Engineer: The target is the FlgN protein from Balneolaceae.

Target sequence: MEHTDNSIMPLQVLSETIVSLDKCSNKLIKVMEEQIDAIIASNPSRIEALSDIHSELTLEYKQQEKAFIRELSELLEAENLGKEQPRMRLMDLKNHYPEYASEIDGWHTLLTKNTQLLQNKHKQIIQLLEFAMEQNARLMHSMYSEHSTKNSRYSANGNRSPISTGVAVNQEV

Starting minibinder: MSKLSEETRKKIEENLEKIDKILEENPELASDDGKFIRAIYLMLIFFADLEEDGRNPEEEMADFL

The predicted pose of the binder on its target:
Amino acid sequence: MEHTDNSIMPLQVLSETIVSLDKCSNKLIKVMEEQIDAIIASNPSRIEALSDIHSELTLEYKQQEKAFIRELSELLEAENLGKEQPRMRLMDLKNHYPEYASEIDGWHTLLTKNTQLLQNKHKQIIQLLEFAMEQNARLMHSMYSEHSTKNSRYSANGNRSPISTGVAVNQEV
Amino acid sequence: MSKLSEETRKKIEENLEKIDKILEENPELASDDGKFIRAIYLMLIFFADLEEDGRNPEEEMADFL
């Protein structure tokens, strides 16, 4: 394989984009862990704030993804000339740059891990939201009954517990 | 559900409308519990809106690896 001046690495721009993708992926994973925690803690304002942050990070991820695809396409341009439906995968790059096979394998491992982690967190959040939705359906049913009332007690005027004393005494005797 | 169908999304939106109506008619239920229910449904819609052509961005990225 031809070996040129190492100070001008042909894969440098792609390498920098992969670093940016990795950083963005880690931020997304962290925000999804925080989303899981906010749902478990039943914290509505935190849940809403985290959706805004997730949206911003998704935009950044899409920008870096587009850059990755464009840079990969440029590096594979000669091989894809005249193809009707070219496949442009990172692993295809090893055919053109066998002297960088170890780096390309490392990048593939890193990006595969990150996409799998993101997919797994996505699934975990959806499952958690579906569970919470099922619990909310039971709460909605309770709210539809005319006996849903706020949890106020008559303790300021009650030298007695009005709910337990009034109801239990009337039923028991 | 890892991917929301249009049918599922529509059902979630219908339930959100019911929740909003209940909270409007019963303002005392607009406590943290009512806000939590609303936040859950809004987050489900948020995740449905992340999809493009039925795929999340990370699913699309995997095609290029």
């Amino acid at each position: 394989m031809e070996h040129t001046d190492n100070s001008i690495m042909p894969l440098q721009v792609l390498s920098e984009t992969i670093v940016s993708l990795d950083k963005c992926s880690n931020k997304l994973i962290k925000v999804m862990e925080e989303q899981i925690d906010a749902i478990i803690a039943s914290n509505p304002s935190r849940i809403e704030a985290l959706s805004d942050i997730h949206s911003e990070l998704t935009l950044e991820y899409k920008q870096q993804e587009k850059a990755f695809i464009r840079e990969l396409s440029e590096l594979l341009e000669a091989e894809n000339l005249g193809k009707e439906q070219p496949r442009m995968r990172l692993m295809d790059l090893k055919n053109h740059y066998p002297e960088y096979a170890s780096e390309i394998d490392g990048w593939h491992t890193l990006l595969t891990k990150n996409t799998q982690l993101l997919q797994n967190k996505h699934k975990q959040i959806i499952q958690l939201l579906e569970f919470a939705m099922e619990q909310n359906a039971r709460l909605m049913h309770s709210m539809y009954s005319e006996h849903s009332t706020k949890n106020s007690r008559y303790s300021a005027n009650g030298n007695r517990s009005p709910i337990s004393t009034g109801v239990a005494v009337n039923q028991e005797v | 559900m890892s991917k929301l169908s249009e049918e599922t999304r529509k059902k979630i939106e219908e339930n959100l409308e019911k929740i909003d109506k209940i909270l409007e008619e019963n303002p005392e239920l607009a406590s943290d519990d009512g806000k939590f229910i609303r936040a859950i449904y809004l987050m489900l819609i948020f995740f449905a809106d992340l999809e493009e052509d039925g795929r999340n961005p990370e699913e699309e990225m995997a095609d290029f690896l």

Analyst: Every structure and binding effect here is computed rather than measured.

Engineer: Should F46I with L65N be avoided in the binder?

Analyst: Yes, predicted binding drops sharply, so the start remains the working design. Phe46 originally rests on target Ser51, His54 and Ser55, while Leu65 touches target Leu111 and Thr112 and pairs backbones with Met91. The candidate cannot be placed reliably, so its new contacts are unknown.

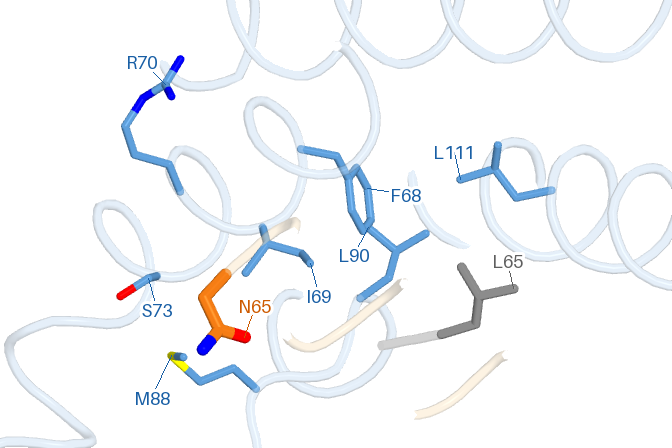
L65N overlaid on the earlier pose near target Leu90 and Leu111, with the old side chain gray, the new one orange and target residues blue. Here and below, any dashes link polar atoms that lie close in one sampled model; the text counts only contacts that most of the models share.

Engineer: I'm worried L29F with M43Q might wreck binding. Should I be?

Analyst: No, the pair is predicted to enhance it, and this becomes the working design. Leu29 has no stable partner, whereas Phe29 reaches target Met143 and His147. Gln43 keeps methionine's contacts with target Ile47 and Leu129, trading Gln35 and Ile39 for a hydrogen bond to Ser51. The added packing, the hydrogen bond or both may help.

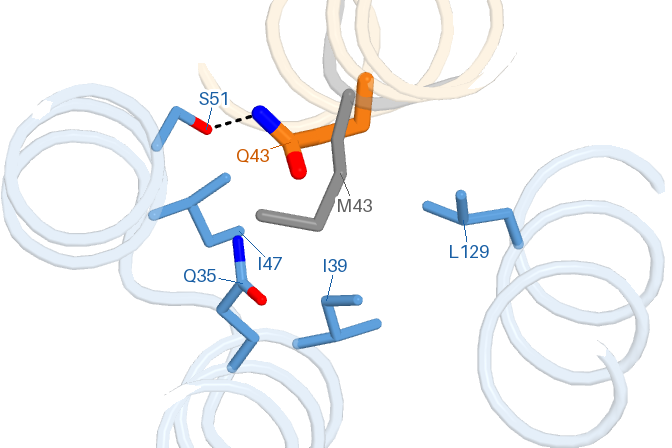
M43Q beside target Ile47, Ser51 and Leu129.

Engineer: I only have budget for improvements. Does K11R with E60I qualify?

Analyst: It doesn't; predicted binding is flat. Neither Lys11 nor Arg11 steadily engages the target. Ile60 still touches target Glu65 and removes a like-charge pairing, but Phe29 loses target His147, possibly offsetting that relief.

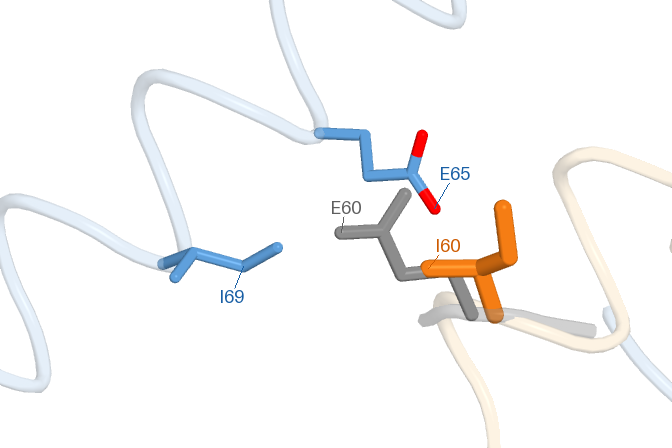
E60I beside target Glu65 and Ile69.

Engineer: Should E52F with M61F bind worse than the working design?

Analyst: Yes, far worse in the predictions. Phe52 gives up Glu52's salt bridge to target Lys62 and finds no replacement. Phe61 keeps methionine's contacts with target Leu21, Glu65, Phe68 and Leu111 but loses Thr115. The missing charge pair and a rigid ring replacing a flexible chain could both contribute.

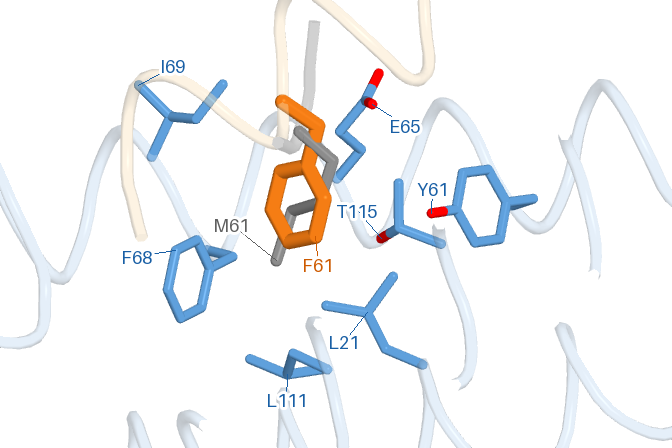
M61F among target Leu21, Glu65, Phe68 and Leu111.

Engineer: Should I steer clear of I12A with I37A?

Analyst: No, modelled binding improves, and this becomes the working design. Position 12 goes from no stable contact to grazing target Met133. Ala37 keeps target Asn136 but lets go of Met140. Meanwhile, binder Leu4, Thr8 and Lys11 gain target Ile126, Glu130 and Met133, respectively. Smaller side chains may let the first helix settle against the target.

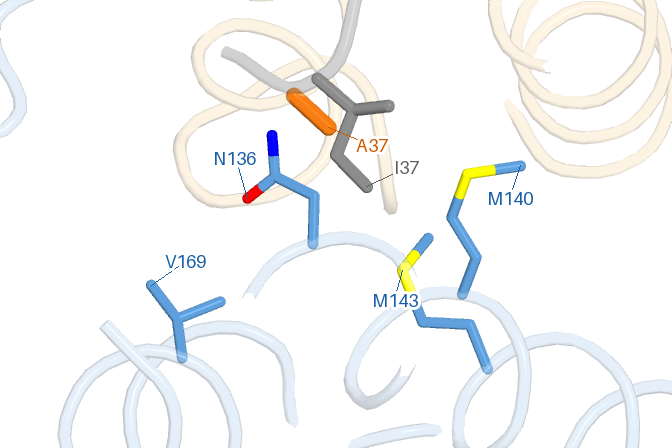
I37A near target Asn136 and Met140.

Engineer: Should I worry about N26H with N56T?

Analyst: No, these loop substitutions are predicted to leave binding alone, and the working design stays. His26 preserves asparagine's hydrogen bond to target His147 and adds packing, while Thr56 firms up a faint contact with target His122. Losses elsewhere, including Glu60's salt bridge to target Lys62, may balance those gains.

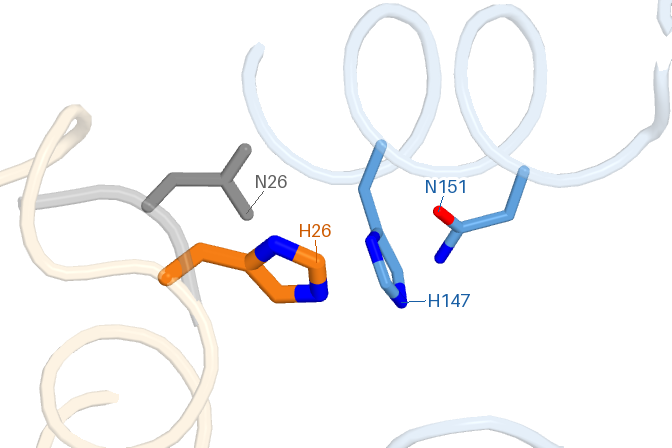
N26H beside target His147 and Asn151.

Engineer: Does Y41F with F47L earn a place in the budget?

Analyst: It doesn't; predicted binding goes down. Phe41 retains tyrosine's contacts with target Met133, Asn136 and Met140. Phe47, however, sits against target His54, His122, Ile125, Ile126 and Leu129, which Leu47 only skims. Leucine probably underfills that patch, though the lost Tyr41 hydroxyl could also matter.

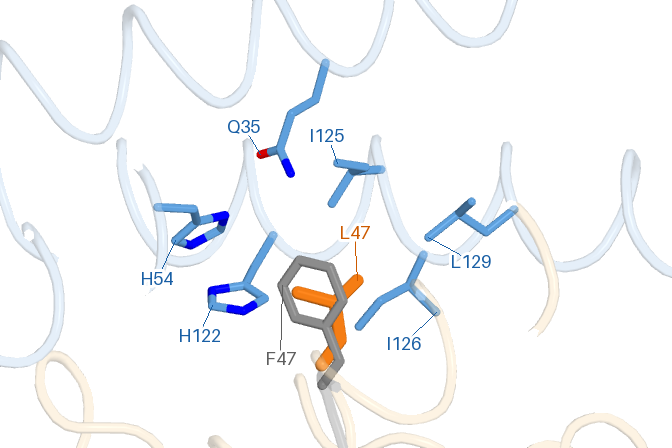
F47L among target His54, His122, Ile125, Ile126 and Leu129.

Engineer: We're deciding what to keep. Would E58H with F64L bind worse?

Analyst: No, it is computed to bind about the same, so it isn't adopted. His58 keeps target Leu118 but exchanges Thr115 and Gln119 for Tyr61. Leu64 retains target Ile69 and the backbone bond to Leu90, adding Phe68 and Met88. A ring seems dispensable at binder position 64.

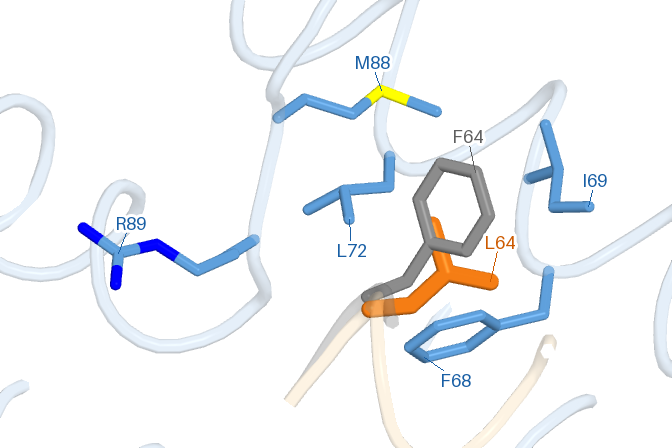
F64L beside target Phe68, Ile69 and Met88.

Engineer: Should A37N with I40F be avoided?

Analyst: Yes, expected binding falls steeply. Ala37's packing against target Asn136 gives way to glancing contacts. Ile40 lies against target Ile39, Leu129, Ala132 and Met133; Phe40 leaves Leu129 and Met133 for Ser42, Ile47 and Asn136. Binder Lys35 and Phe36 also find new partners, suggesting that the added bulk shifts the second helix.

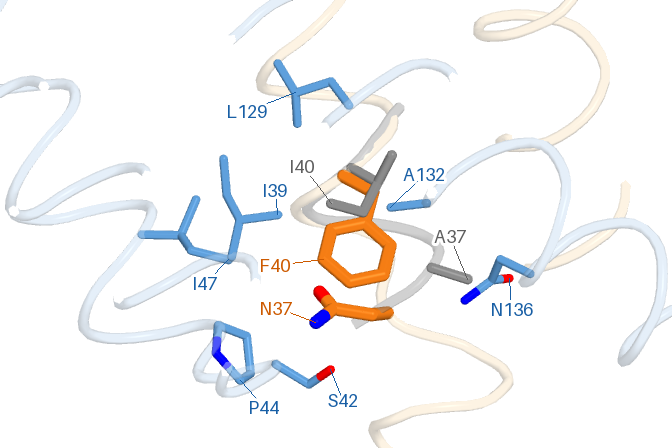
I40F and A37N near target Ile39, Ser42, Ala132 and Asn136.

Engineer: I'm uneasy about T8K with F36H. Should I be?

Analyst: Yes, binding is predicted to worsen greatly. Lys8 replaces threonine's hydrogen bond and packing with target Glu130 by a salt bridge. His36 keeps target Ile39 and Ser42 but loses Ile47. A more polar ring may suit those isoleucines poorly, although neither substitution appears alone.

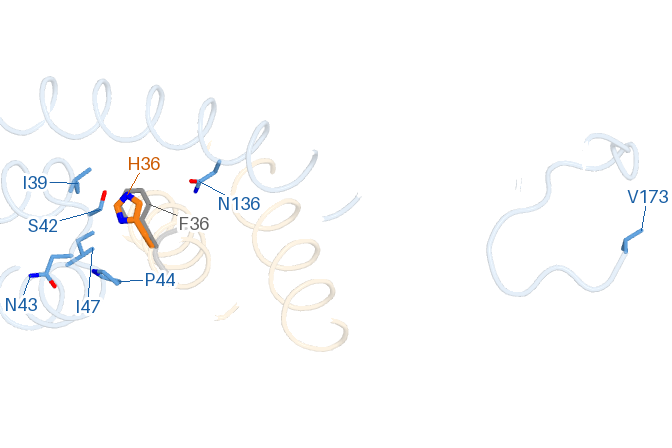
F36H near target Ile39, Ser42 and Ile47.

Engineer: Does I40F with R55F qualify as an improvement?

Analyst: It doesn't; computed binding is far weaker. Phe55 packs against target Thr58 and Lys62, which arginine only brushes. Phe40 loses target Ile39 and takes up Asn136, which binder Ala37 releases. Both Phe40 candidates fare badly, suggesting the ring is too bulky here.

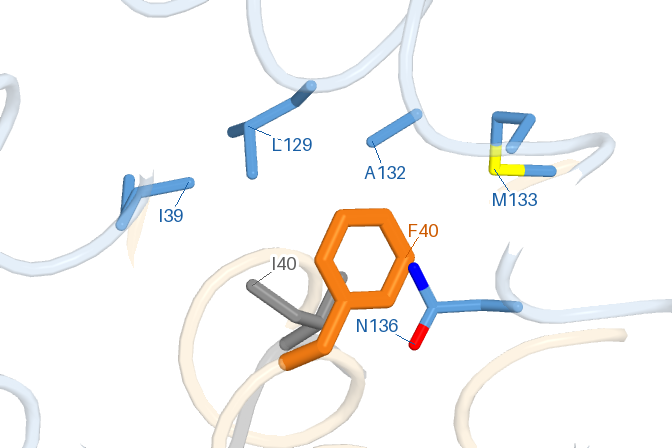
I40F among target Ile39, Leu129, Met133 and Asn136.

Engineer: Would F36R with L44H fall behind the working design?

Analyst: Yes, far behind in predicted binding. Arg36 keeps target Ser42 and gains Pro44, but abandons Ile39 and Ile47. His44 still meets target Leu129 and Met133, as leucine does. Both substitutions bring polar groups to hydrophobic surfaces, where shedding water is probably costly.

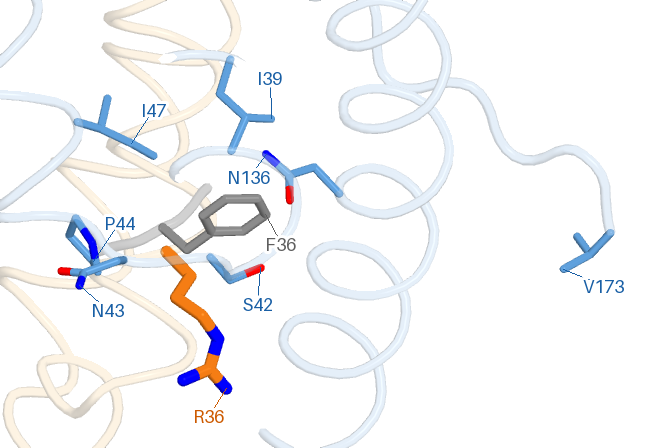
F36R near target Ile39, Ser42, Pro44 and Ile47.

Engineer: Is S31L with M61Y one to avoid?

Analyst: Yes, modelled binding drops. Position 31 has no lasting target contact either way. The new tyrosine loses methionine's contact with target Leu21, but hydrogen-bonds to target Tyr61 and Thr115 and adds packing. Those contacts don't readily explain the decline; as with M61F, a ring may fit less comfortably than methionine.

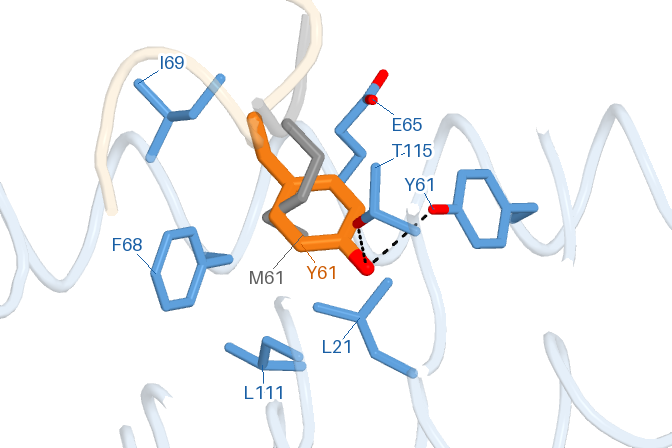
M61Y among target Leu21, Tyr61, Phe68 and Thr115.

Engineer: Should I fear for binding with N15E and L65Q?

Analyst: Yes, it is expected to weaken. Glu15 loses asparagine's light touch on target Met133 and Met140. Gln65 forms hydrogen bonds, including to target Thr112 and Thr115, but gives up leucine's packing against target Leu90 and Thr112. Together with the L65N candidate, this suggests the binder's last residue should stay hydrophobic.

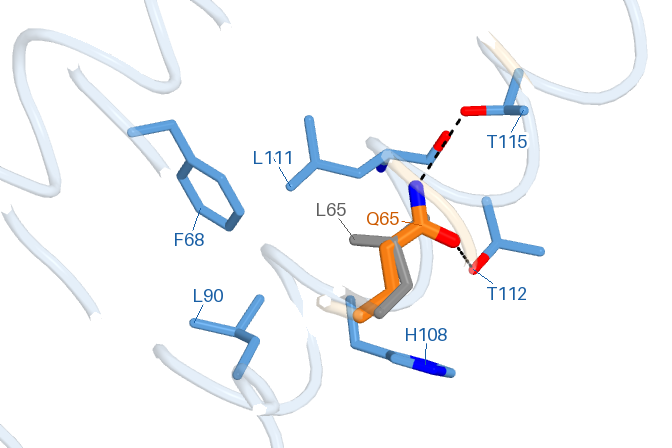
L65Q near target Leu90, Leu111, Thr112 and Thr115.

Engineer: If I only pay for gains, does E25G with P57S make the cut?

Analyst: It doesn't; predicted binding hardly moves. Gly25 drops the contact with target His147, and Ser57 loses proline's contacts with target Leu28 and Tyr61. These may be dispensable, or offset by gains such as binder Ile19 reaching target Met143.

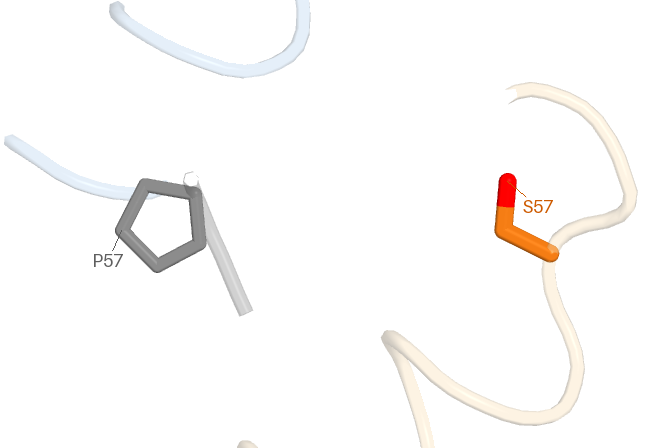
P57S with the old binder overlaid on the new pose and no target residue close enough to draw.

Engineer: Should F36M with R55D bind worse than the working design?

Analyst: No, about the same by prediction, so nothing is carried forward. Met36 preserves phenylalanine's contacts with target Ile39, Ser42 and Ile47 and adds Pro44. Asp55, like arginine, only grazes the target. Set beside the histidine and arginine candidates at position 36, this suggests hydrophobicity matters more there than a ring.

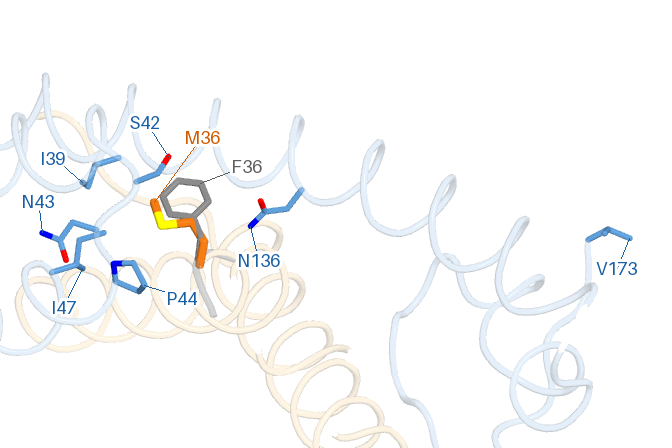
F36M beside target Ile39, Ser42, Pro44 and Ile47.

Engineer: Should L44A with F47Q be avoided?

Analyst: Yes, predicted binding declines. Ala44 scarcely reaches leucine's partners, target Leu129 and Met133. Gln47 keeps target Ile125 and Leu129 but loses His54, His122 and Ile126. Binder Gln43 also loses its bond to target Ser51. Thinner hydrophobic packing is the likely cause.

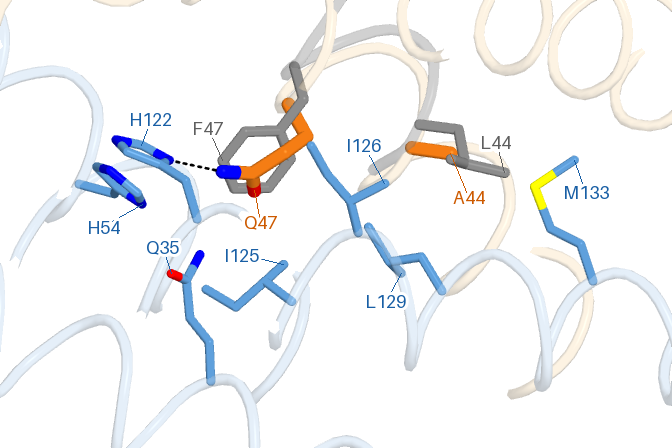
F47Q and L44A near target His54, Ile125, Leu129 and Met133.

Engineer: I'm worried F29M with E60A might hurt binding. Should I be?

Analyst: No, computed binding is about unchanged, and the working design stands. Met29 holds target Met143 but loses Ile163. Ala60 gives up both a salt bridge to target Lys62 and a like-charge pairing with target Glu65, effects that may cancel.

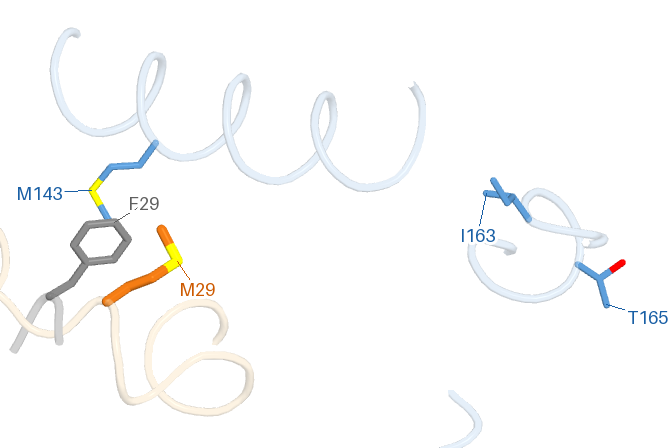
F29M near target Met143 and Ile163.

Engineer: Which design is best overall?

Analyst: The one carrying I12A, L29F, I37A and M43Q. It is predicted to bind far better than the start, with a confidently modelled interface.

Final sequence: MSKLSEETRKKAEENLEKIDKILEENPEFASDDGKFARAIYLQLIFFADLEEDGRNPEEEMADFL

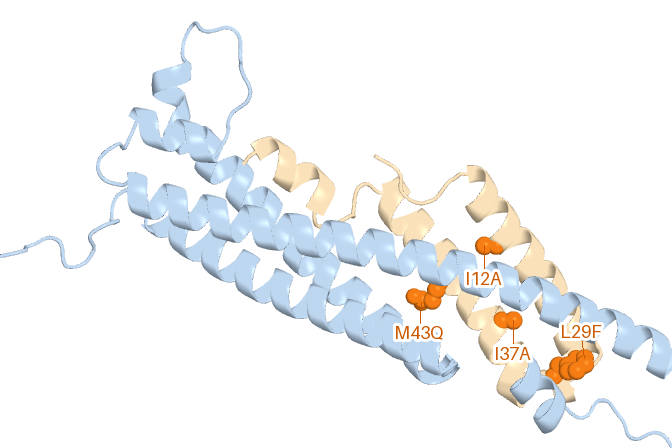
The final complex, with the target pale blue, the binder pale orange and side chains that differ from the start as orange spheres.

Engineer: What does this target want from a binder?

Analyst: The predictions favor a well-fitted hydrophobic face on the second helix, though paired substitutions make each position's role an inference. That means phenylalanine or methionine at 36 against target Ile39 and Ile47, Ile40 and Leu44 against target Leu129 and Met133, and Phe47 spanning target His54, His122 and Ile126. At the binder's end, they favor flexible Met61 by target Leu21 and Phe68, and Leu65 by target Leu90 and Leu111.

The predicted gains come from Phe29 on target Met143 together with Gln43 bonding to target Ser51, and from small side chains at 12 and 37 together. The predictions argue against rings at binder positions 40 and 61, polar residues at 36, 44 and 65, and shrinking 44 or 47. New hydrogen bonds alone don't guarantee a gain, so preserve the hydrophobic fit around them.